User: The target is the plasmid maintenance antidote protein VapI from Lachnospiraceae, which contains an XRE-type helix-turn-helix domain.

Target: MKNIIKEETLGQRIKAARIRMGMTQEQLAEVMCIPKSTISAYENDKVDIKGSVLVELSKHLDTTPNYLLGLEGKEEDAYLKEINSLLAKITNIKIRRILKTQIEALVK

Starting nanobody: QVQLQESGGGLVQPGGSLRLSCAASGRTDNLEAASWFRQAPGKEREFVAVAILDDGRTFYADSVQGRFTVSRDDAKNTVYLQMNSLKPEDTAVYYCAILRTDDYGREEFYWGQGTQVTVSS

The predicted pose of the binder on its target:
Amino acid sequence: MKNIIKEETLGQRIKAARIRMGMTQEQLAEVMCIPKSTISAYENDKVDIKGSVLVELSKHLDTTPNYLLGLEGKEEDAYLKEINSLLAKITNIKIRRILKTQIEALVK
Amino acid sequence: QVQLQESGGGLVQPGGSLRLSCAASGRTDNLEAASWFRQAPGKEREFVAVAILDDGRTFYADSVQGRFTVSRDDAKNTVYLQMNSLKPEDTAVYYCAILRTDDYGREEFYWGQGTQVTVSS
Repeated sequence: MKNIIKEETLGQRIKAARIRMGMTQEQLAEVMCIPKSTISAYENDKVDIKGSVLVELSKHLDTTPNYLLGLEGKEEDAYLKEINSLLAKITNIKIRRILKTQIEALVK
Repeated sequence: QVQLQESGGGLVQPGGSLRLSCAASGRTDNLEAASWFRQAPGKEREFVAVAILDDGRTFYADSVQGRFTVSRDDAKNTVYLQMNSLKPEDTAVYYCAILRTDDYGREEFYWGQGTQVTVSS
């Protein structure tokens, strides 16, 4: 009997992102100015990672804290992504309030 | 001390397929990942695909997702890149990169010599 699919862990995402960058654990440890053993502990889910460290990891791994935390899913609706991009271009607060009210009226 | 022998490159028409091979010899224990990178003339080397060998996860660049597949033959210590629906923009030298961890936990990437893939009508 095969186990059900195990969700990726934070450490597994760090490892994958690092390997995509072509970096060894030693190289990542060097740019983060921490011991290699600490990187290994992160990748093996042995210790909790402080938020500030997670942000720094994301920068060096050319990714985001949301990706590492597993919050960027394959389920992102392409239409929602397009709408969010358009909304980001609207900086006028009065217009944003009008849009919010209209959206709220459409949501039952 | 891992030696990599790449093969399978060549000239192919758009829409065609190729299978690249990367045979590893020497110290082939403790291989962590098998990756493919590519470099087109005048561009920086870019990630194409990786297989994480201990857990079986695979990852692909957006530009090749759905068209390329990494696989492996453990008996031959060989990793493959199946490339389908090839486009002219896939033209590049393709490099195999193998990540190995020694008995002391130190990691090292080993790189092949590269194999040319040309997609042209």

How does the nanobody sit?

Expert: Every structure and outcome here is a model's prediction, plausible but untested. Numbering runs sequentially along each chain.

The binder's Ala33 and Leu99 pack on target Ile19, and its framework Phe47 on target Arg20. Binder Glu32 and Asp54 form salt bridges with target Lys15. CDR2 reaches the target's Glu8, Gln12 and Ala16, while CDR3 covers its Arg18, Gly22 through Gln25, and Lys36. Each round swaps residues in the incumbent, the best binder so far.

User: Take Arg57→His + Glu107→His + Phe109→Leu. Arg57 contacts target Glu8 and Gln12; Glu107 pairs with target Arg18 and holds Thr24 and Gln25; Phe109 covers target Gly22 through Thr24. Is predicted binding better, worse or the same?

Expert: Far worse, with no reliable pose. Two salt bridges and an aromatic contact are at stake together, so no single swap can be blamed.

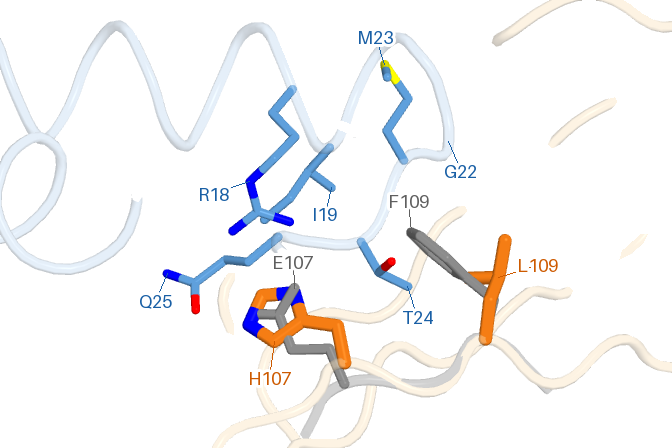
Glu107→His + Phe109→Leu overlaid on the earlier pose near target Arg18 and Gly22 through Gln25, with old side chains gray, new ones orange and target residues blue. The close-ups each come from a single predicted structure, whose polar contacts are dashed; the description keeps to bonds found in a majority of the models.

User: In Ser35→Asp + Phe59→Ala + Phe109→Val, Ser35 grazes target Ile19, Phe59 packs on target Ala16, and Phe109 covers the target loop. Which direction does predicted binding move?

Expert: Sharply downward, and the placement becomes uncertain. Losing the rings or putting charge beside a hydrophobic residue could explain it.

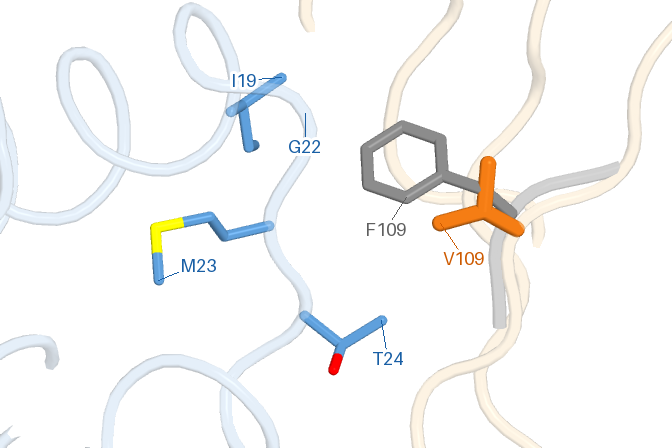
Phe109→Val overlaid on the earlier pose near target Gly22, Met23 and Thr24.

User: Consider Ala33→Val + Ile52→Leu + Glu108→Lys. Ala33 packs on target Ile19, Ile52 brushes it, and Glu108 brushes target Thr24. Does this outperform the incumbent?

Expert: No, it is predicted to underperform. Val33 keeps its contact, but the pose shifts: Leu52 has no steady partner, and binder Asp54 and Arg57 lose their salt bridges. That loss probably outweighs binder Phe37's new packing on target Arg20.

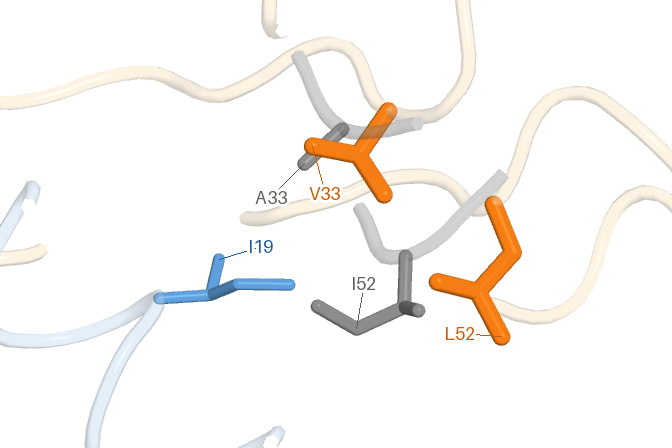
Ala33→Val + Ile52→Leu beside target Ile19.

User: Does Ile52→Leu alone, at that light contact with target Ile19, reduce affinity?

Expert: No, predicted affinity seems steady. Leu52 packs on Ile19 without benefit, suggesting the previous setback involved the other swaps.

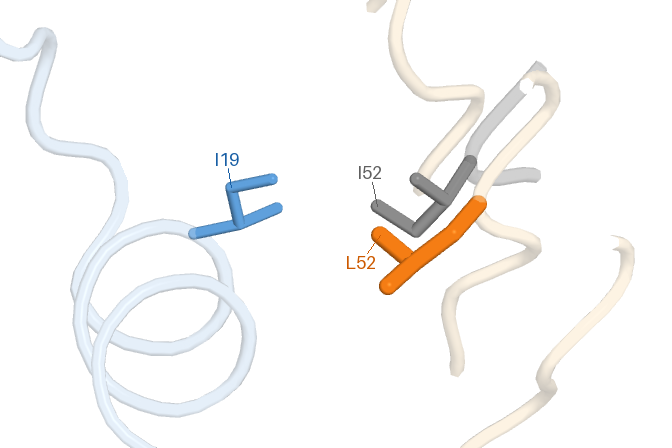
Ile52→Leu beside target Ile19.

User: Ile52→His + Leu99→Gly + Glu107→Asp changes two neighbours of target Ile19 and the partner of target Arg18. Improvement or regression?

Expert: A large predicted regression, without a dependable pose. Glycine removes a packing side chain and histidine adds polarity, plausibly spoiling the pocket around Ile19, though neither is isolated.

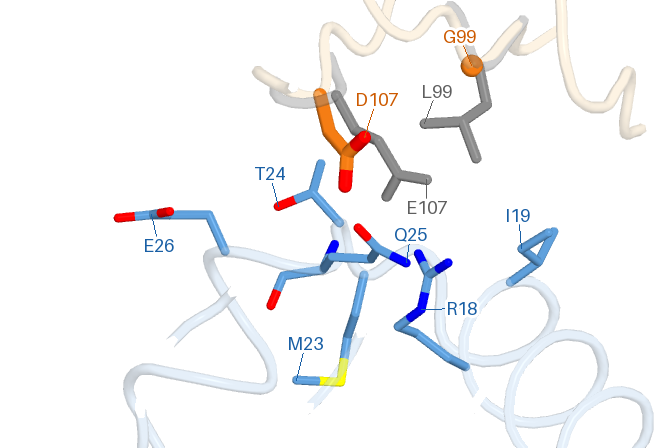
Glu107→Asp + Leu99→Gly overlaid on the earlier pose near target Arg18 and Ile19.

User: Phe59→Ala alone removes the ring on target Ala16. Better, worse or the same?

Expert: About the same, by prediction. Ala59 makes no steady contact, so the ring seems dispensable.

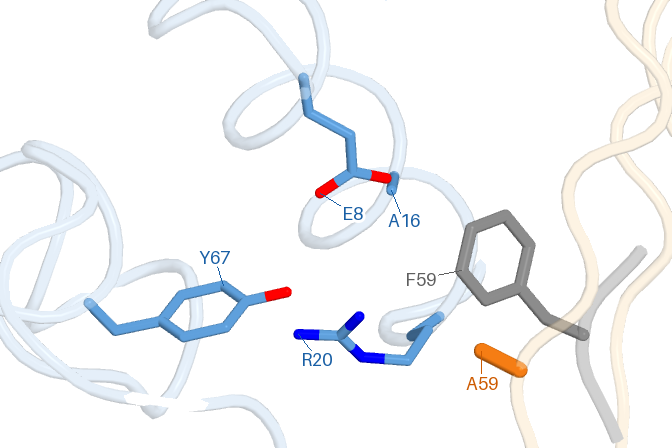
Phe59→Ala near target Glu8, Ala16 and Arg20.

User: Glu107→His alone replaces the acid on target Arg18. Which way does binding go?

Expert: Far downward in the model, which finds no convincing pose. Mostly neutral histidine cannot replace the salt bridge, which is probably an anchor.

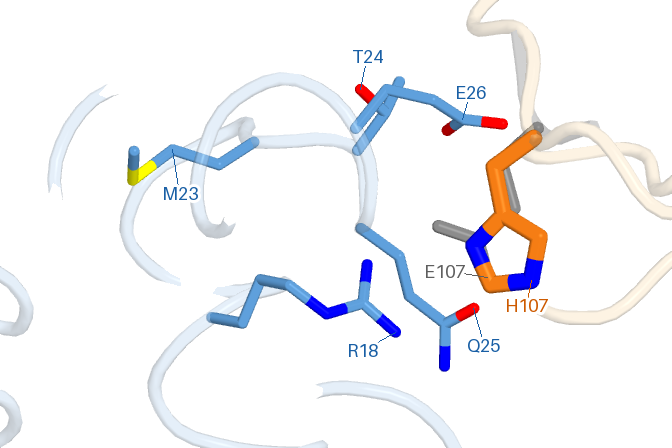
Glu107→His near target Arg18, Thr24 and Gln25.

User: Val50 just brushes target Ile19. Does Val50→Arg outperform the incumbent?

Expert: No, it is predicted to underperform badly, with no settled pose. A long, positive side chain probably fits poorly beside target Ile19 and Arg20.

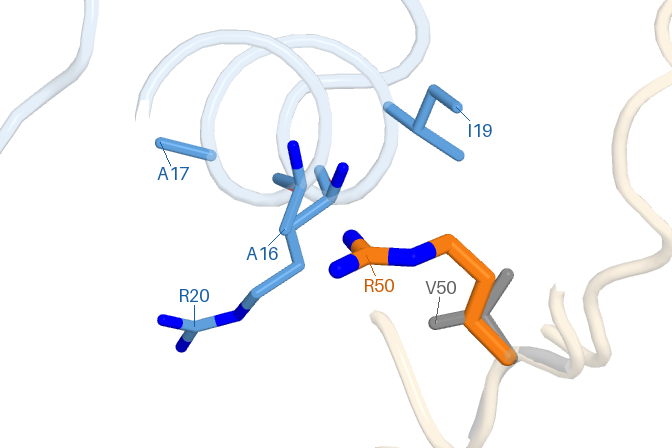
Val50→Arg overlaid on the earlier pose near target Ile19 and Arg20.

User: In Arg106→Leu + Glu107→Asp + Phe109→Trp, Arg106 grazes target Lys36, Glu107 pairs with target Arg18, and Phe109 covers the target loop. Does this reduce affinity?

Expert: No, predicted affinity increases, and this becomes the incumbent. Leu106 packs on Lys36, and Asp107 keeps the glutamate's contacts. Trp109 reaches target Ile19 and hydrogen-bonds to the backbone of target Gly22 and Met23. Its larger ring and NH donor may help, but the swaps share the credit.

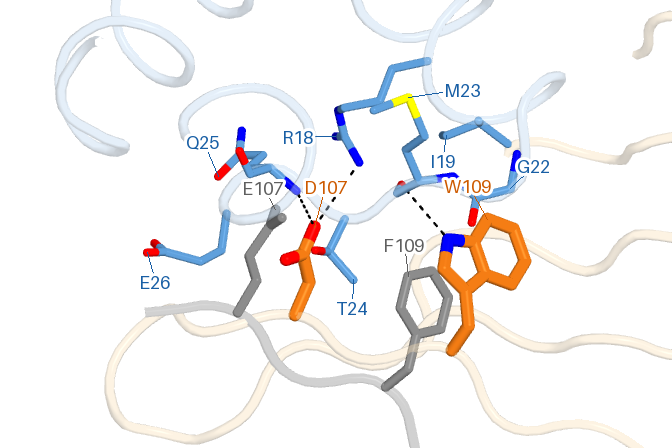
Glu107→Asp + Phe109→Trp against target Arg18, Ile19, Gly22 and Met23.

User: Trp109→Val replaces that ring on target Ile19, Gly22 and Met23. Improvement or regression?

Expert: A large predicted regression, leaving no trustworthy pose. Valine likely cannot span the patch, and its side chain donates no hydrogen bond.

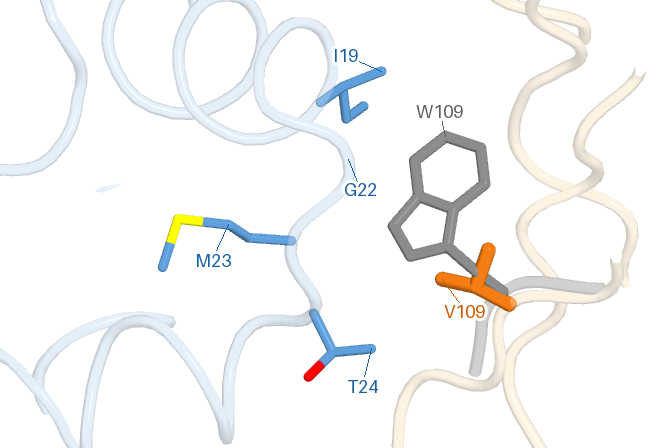
Trp109→Val overlaid on the earlier pose near target Ile19, Gly22 and Met23.

User: Phe59→Gln revisits the contact with target Ala16. How does it compare with the incumbent?

Expert: Better, by prediction, and it is carried forward. Gln59 hydrogen-bonds to target Glu8 and Arg20. An amide both donates and accepts, which probably suits these opposite charges better than phenylalanine or alanine does.

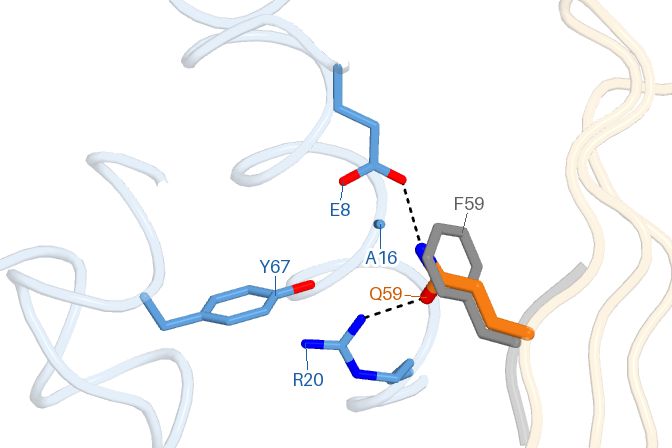
Phe59→Gln near target Glu8 and Arg20.

User: Asp55 lightly touches target Lys6 and Gln12. Where does binding move with Asp55→Gln?

Expert: Upward in the model, giving a new incumbent. Gln55 packs on target Gln12 and binder Phe37 gains target Gly22, although binder Arg57 loses its salt bridge and its Gln12 contacts. Longer reach without charge may help, but this trade does not clearly explain the gain.

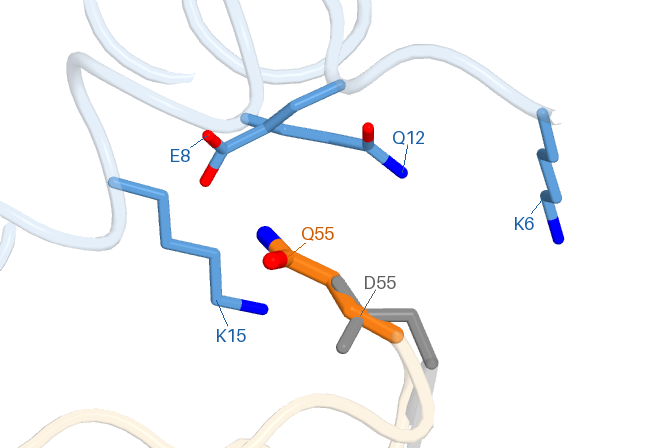
Asp55→Gln near target Lys6 and Gln12.

User: In Val50→Thr + Leu106→Arg + Asp107→Glu, the current residues contact target Ile19, Lys36 and Arg18 respectively. Does the variant outperform the incumbent?

Expert: No, they are predicted to perform alike. Thr50 and Glu107 keep those contacts, Arg106 only grazes Lys36, and binder Leu99 loses Ile19. Reverting 106 and 107 without evident cost suggests Trp109 supplied much of the earlier gain.

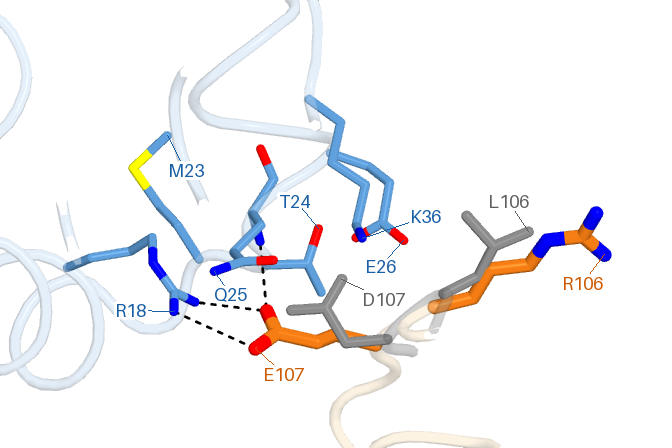
Asp107→Glu + Leu106→Arg near target Arg18 and Lys36.

User: Val50 now packs on target Ile19. Does Val50→Asp reduce affinity?

Expert: No, computed affinity seems steady. Asp50 only skims target Ile19 and Arg20, and binder Phe37 loses Arg20. Binder Arg57 regains its salt bridge with target Glu8 and reaches target Ala16 and Tyr67, perhaps compensating. Size or positive charge, rather than polarity, seems to have been arginine's problem at 50.

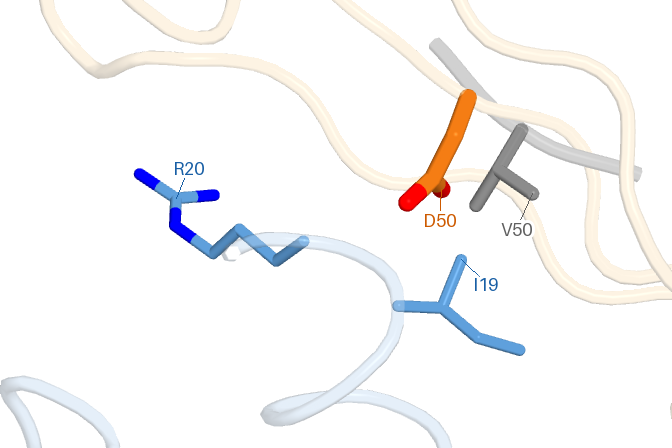
Val50→Asp near target Ile19 and Arg20.

User: Glu108 makes faint contact with target Thr24. Is Glu108→Asn an improvement or a regression?

Expert: Neither; it is predicted to perform on par. Asn108 is equally peripheral, so the charge appears unnecessary.

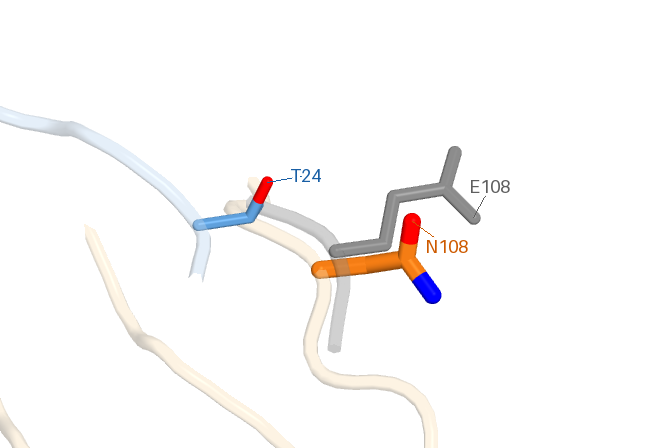
Glu108→Asn near target Thr24.

User: Gln55 packs on target Gln12. Is Gln55→Arg better, worse or the same?

Expert: Worse, by prediction. Arg55 still packs there, but binder Val50 loses target Ile19. Positive charge near target Lys15 might be unwelcome, though the contacts do not establish that.

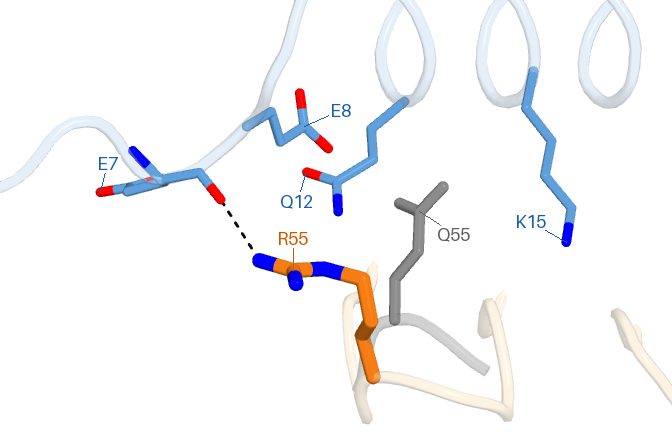
Gln55→Arg near target Glu8, Gln12 and Lys15.

User: In Leu31→Ala + Thr101→Ala + Asp107→Glu, only Asp107 has steady partners, target Arg18, Thr24 and Gln25. Which direction does binding move?

Expert: Nowhere; the prediction stays about flat. The alanines also lack steady partners, and Glu107 keeps the same ones, so either acid seems to serve.

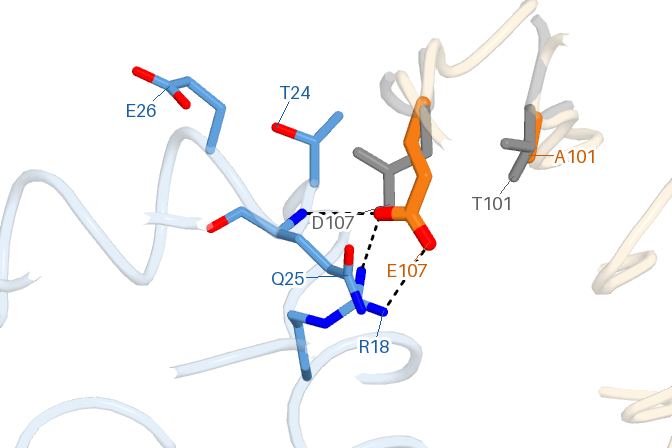
Asp107→Glu + Thr101→Ala, with target Arg18, Thr24 and Gln25.

User: In Gln59→Glu + Asp107→Thr + Glu108→Ser, Gln59 hydrogen-bonds to target Arg20, Asp107 pairs with target Arg18, and Glu108 grazes target Thr24. Does this outperform the incumbent?

Expert: No, it is predicted to underperform by a wide margin. Glu59 pairs with Arg20 but sits near target Glu8, a like charge. Thr107 hydrogen-bonds to target Glu26 but loses the Arg18 salt bridge, Ser108 stays peripheral, and binder Leu106 loses target Lys36. The missing acid at 107 is a likely cause, with repulsion at 59 possibly contributing.

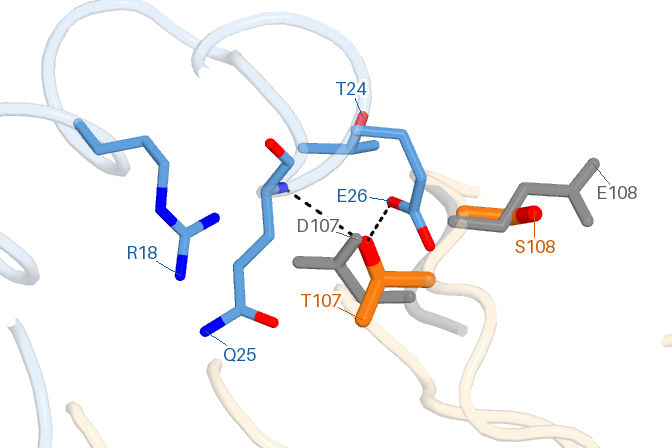
Asp107→Thr + Glu108→Ser near target Arg18, Thr24 and Glu26.

User: Which design is best overall?

Expert: The one carrying Asp55→Gln + Phe59→Gln + Arg106→Leu + Glu107→Asp + Phe109→Trp. It is predicted to bind far better than the start, with a confidently modelled interface.

Final nanobody: QVQLQESGGGLVQPGGSLRLSCAASGRTDNLEAASWFRQAPGKEREFVAVAILDQGRTQYADSVQGRFTVSRDDAKNTVYLQMNSLKPEDTAVYYCAILRTDDYGLDEWYWGQGTQVTVSS

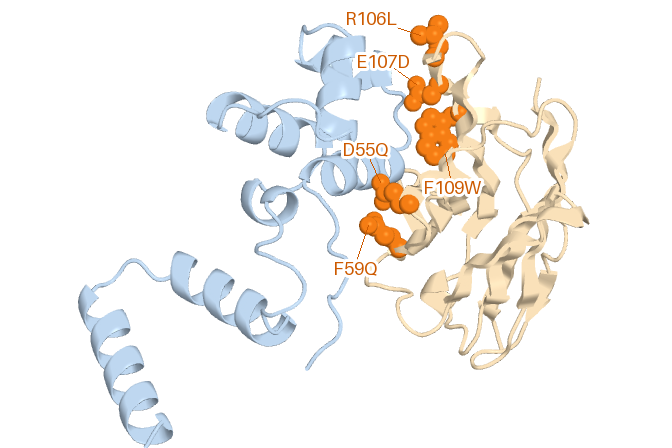
The final complex, with the target pale blue, the binder pale orange and the changed side chains as orange spheres.

User: What does this target want from a binder?

Expert: The predictions favor an acid, Asp or Glu, at binder position 107 against target Arg18, and a large aromatic at 109, with tryptophan both packing on the target's Gly22 and Met23 and hydrogen-bonding to their backbone. They favor neutral glutamines at 55 and 59, facing target Gln12 and Arg20. The best design also retains Ala33, Val50 and Leu99 around target Ile19, Phe37 and Phe47 on target Arg20, and Glu32 and Asp54 on target Lys15, though only Val50 among these is varied alone.

Binder positions 31, 101, 106 and 108 look more forgiving, and 50 accepts small polar residues. The predictions disfavor losing the acid at 107, shrinking 109 to valine, and placing arginine at 50 or 55.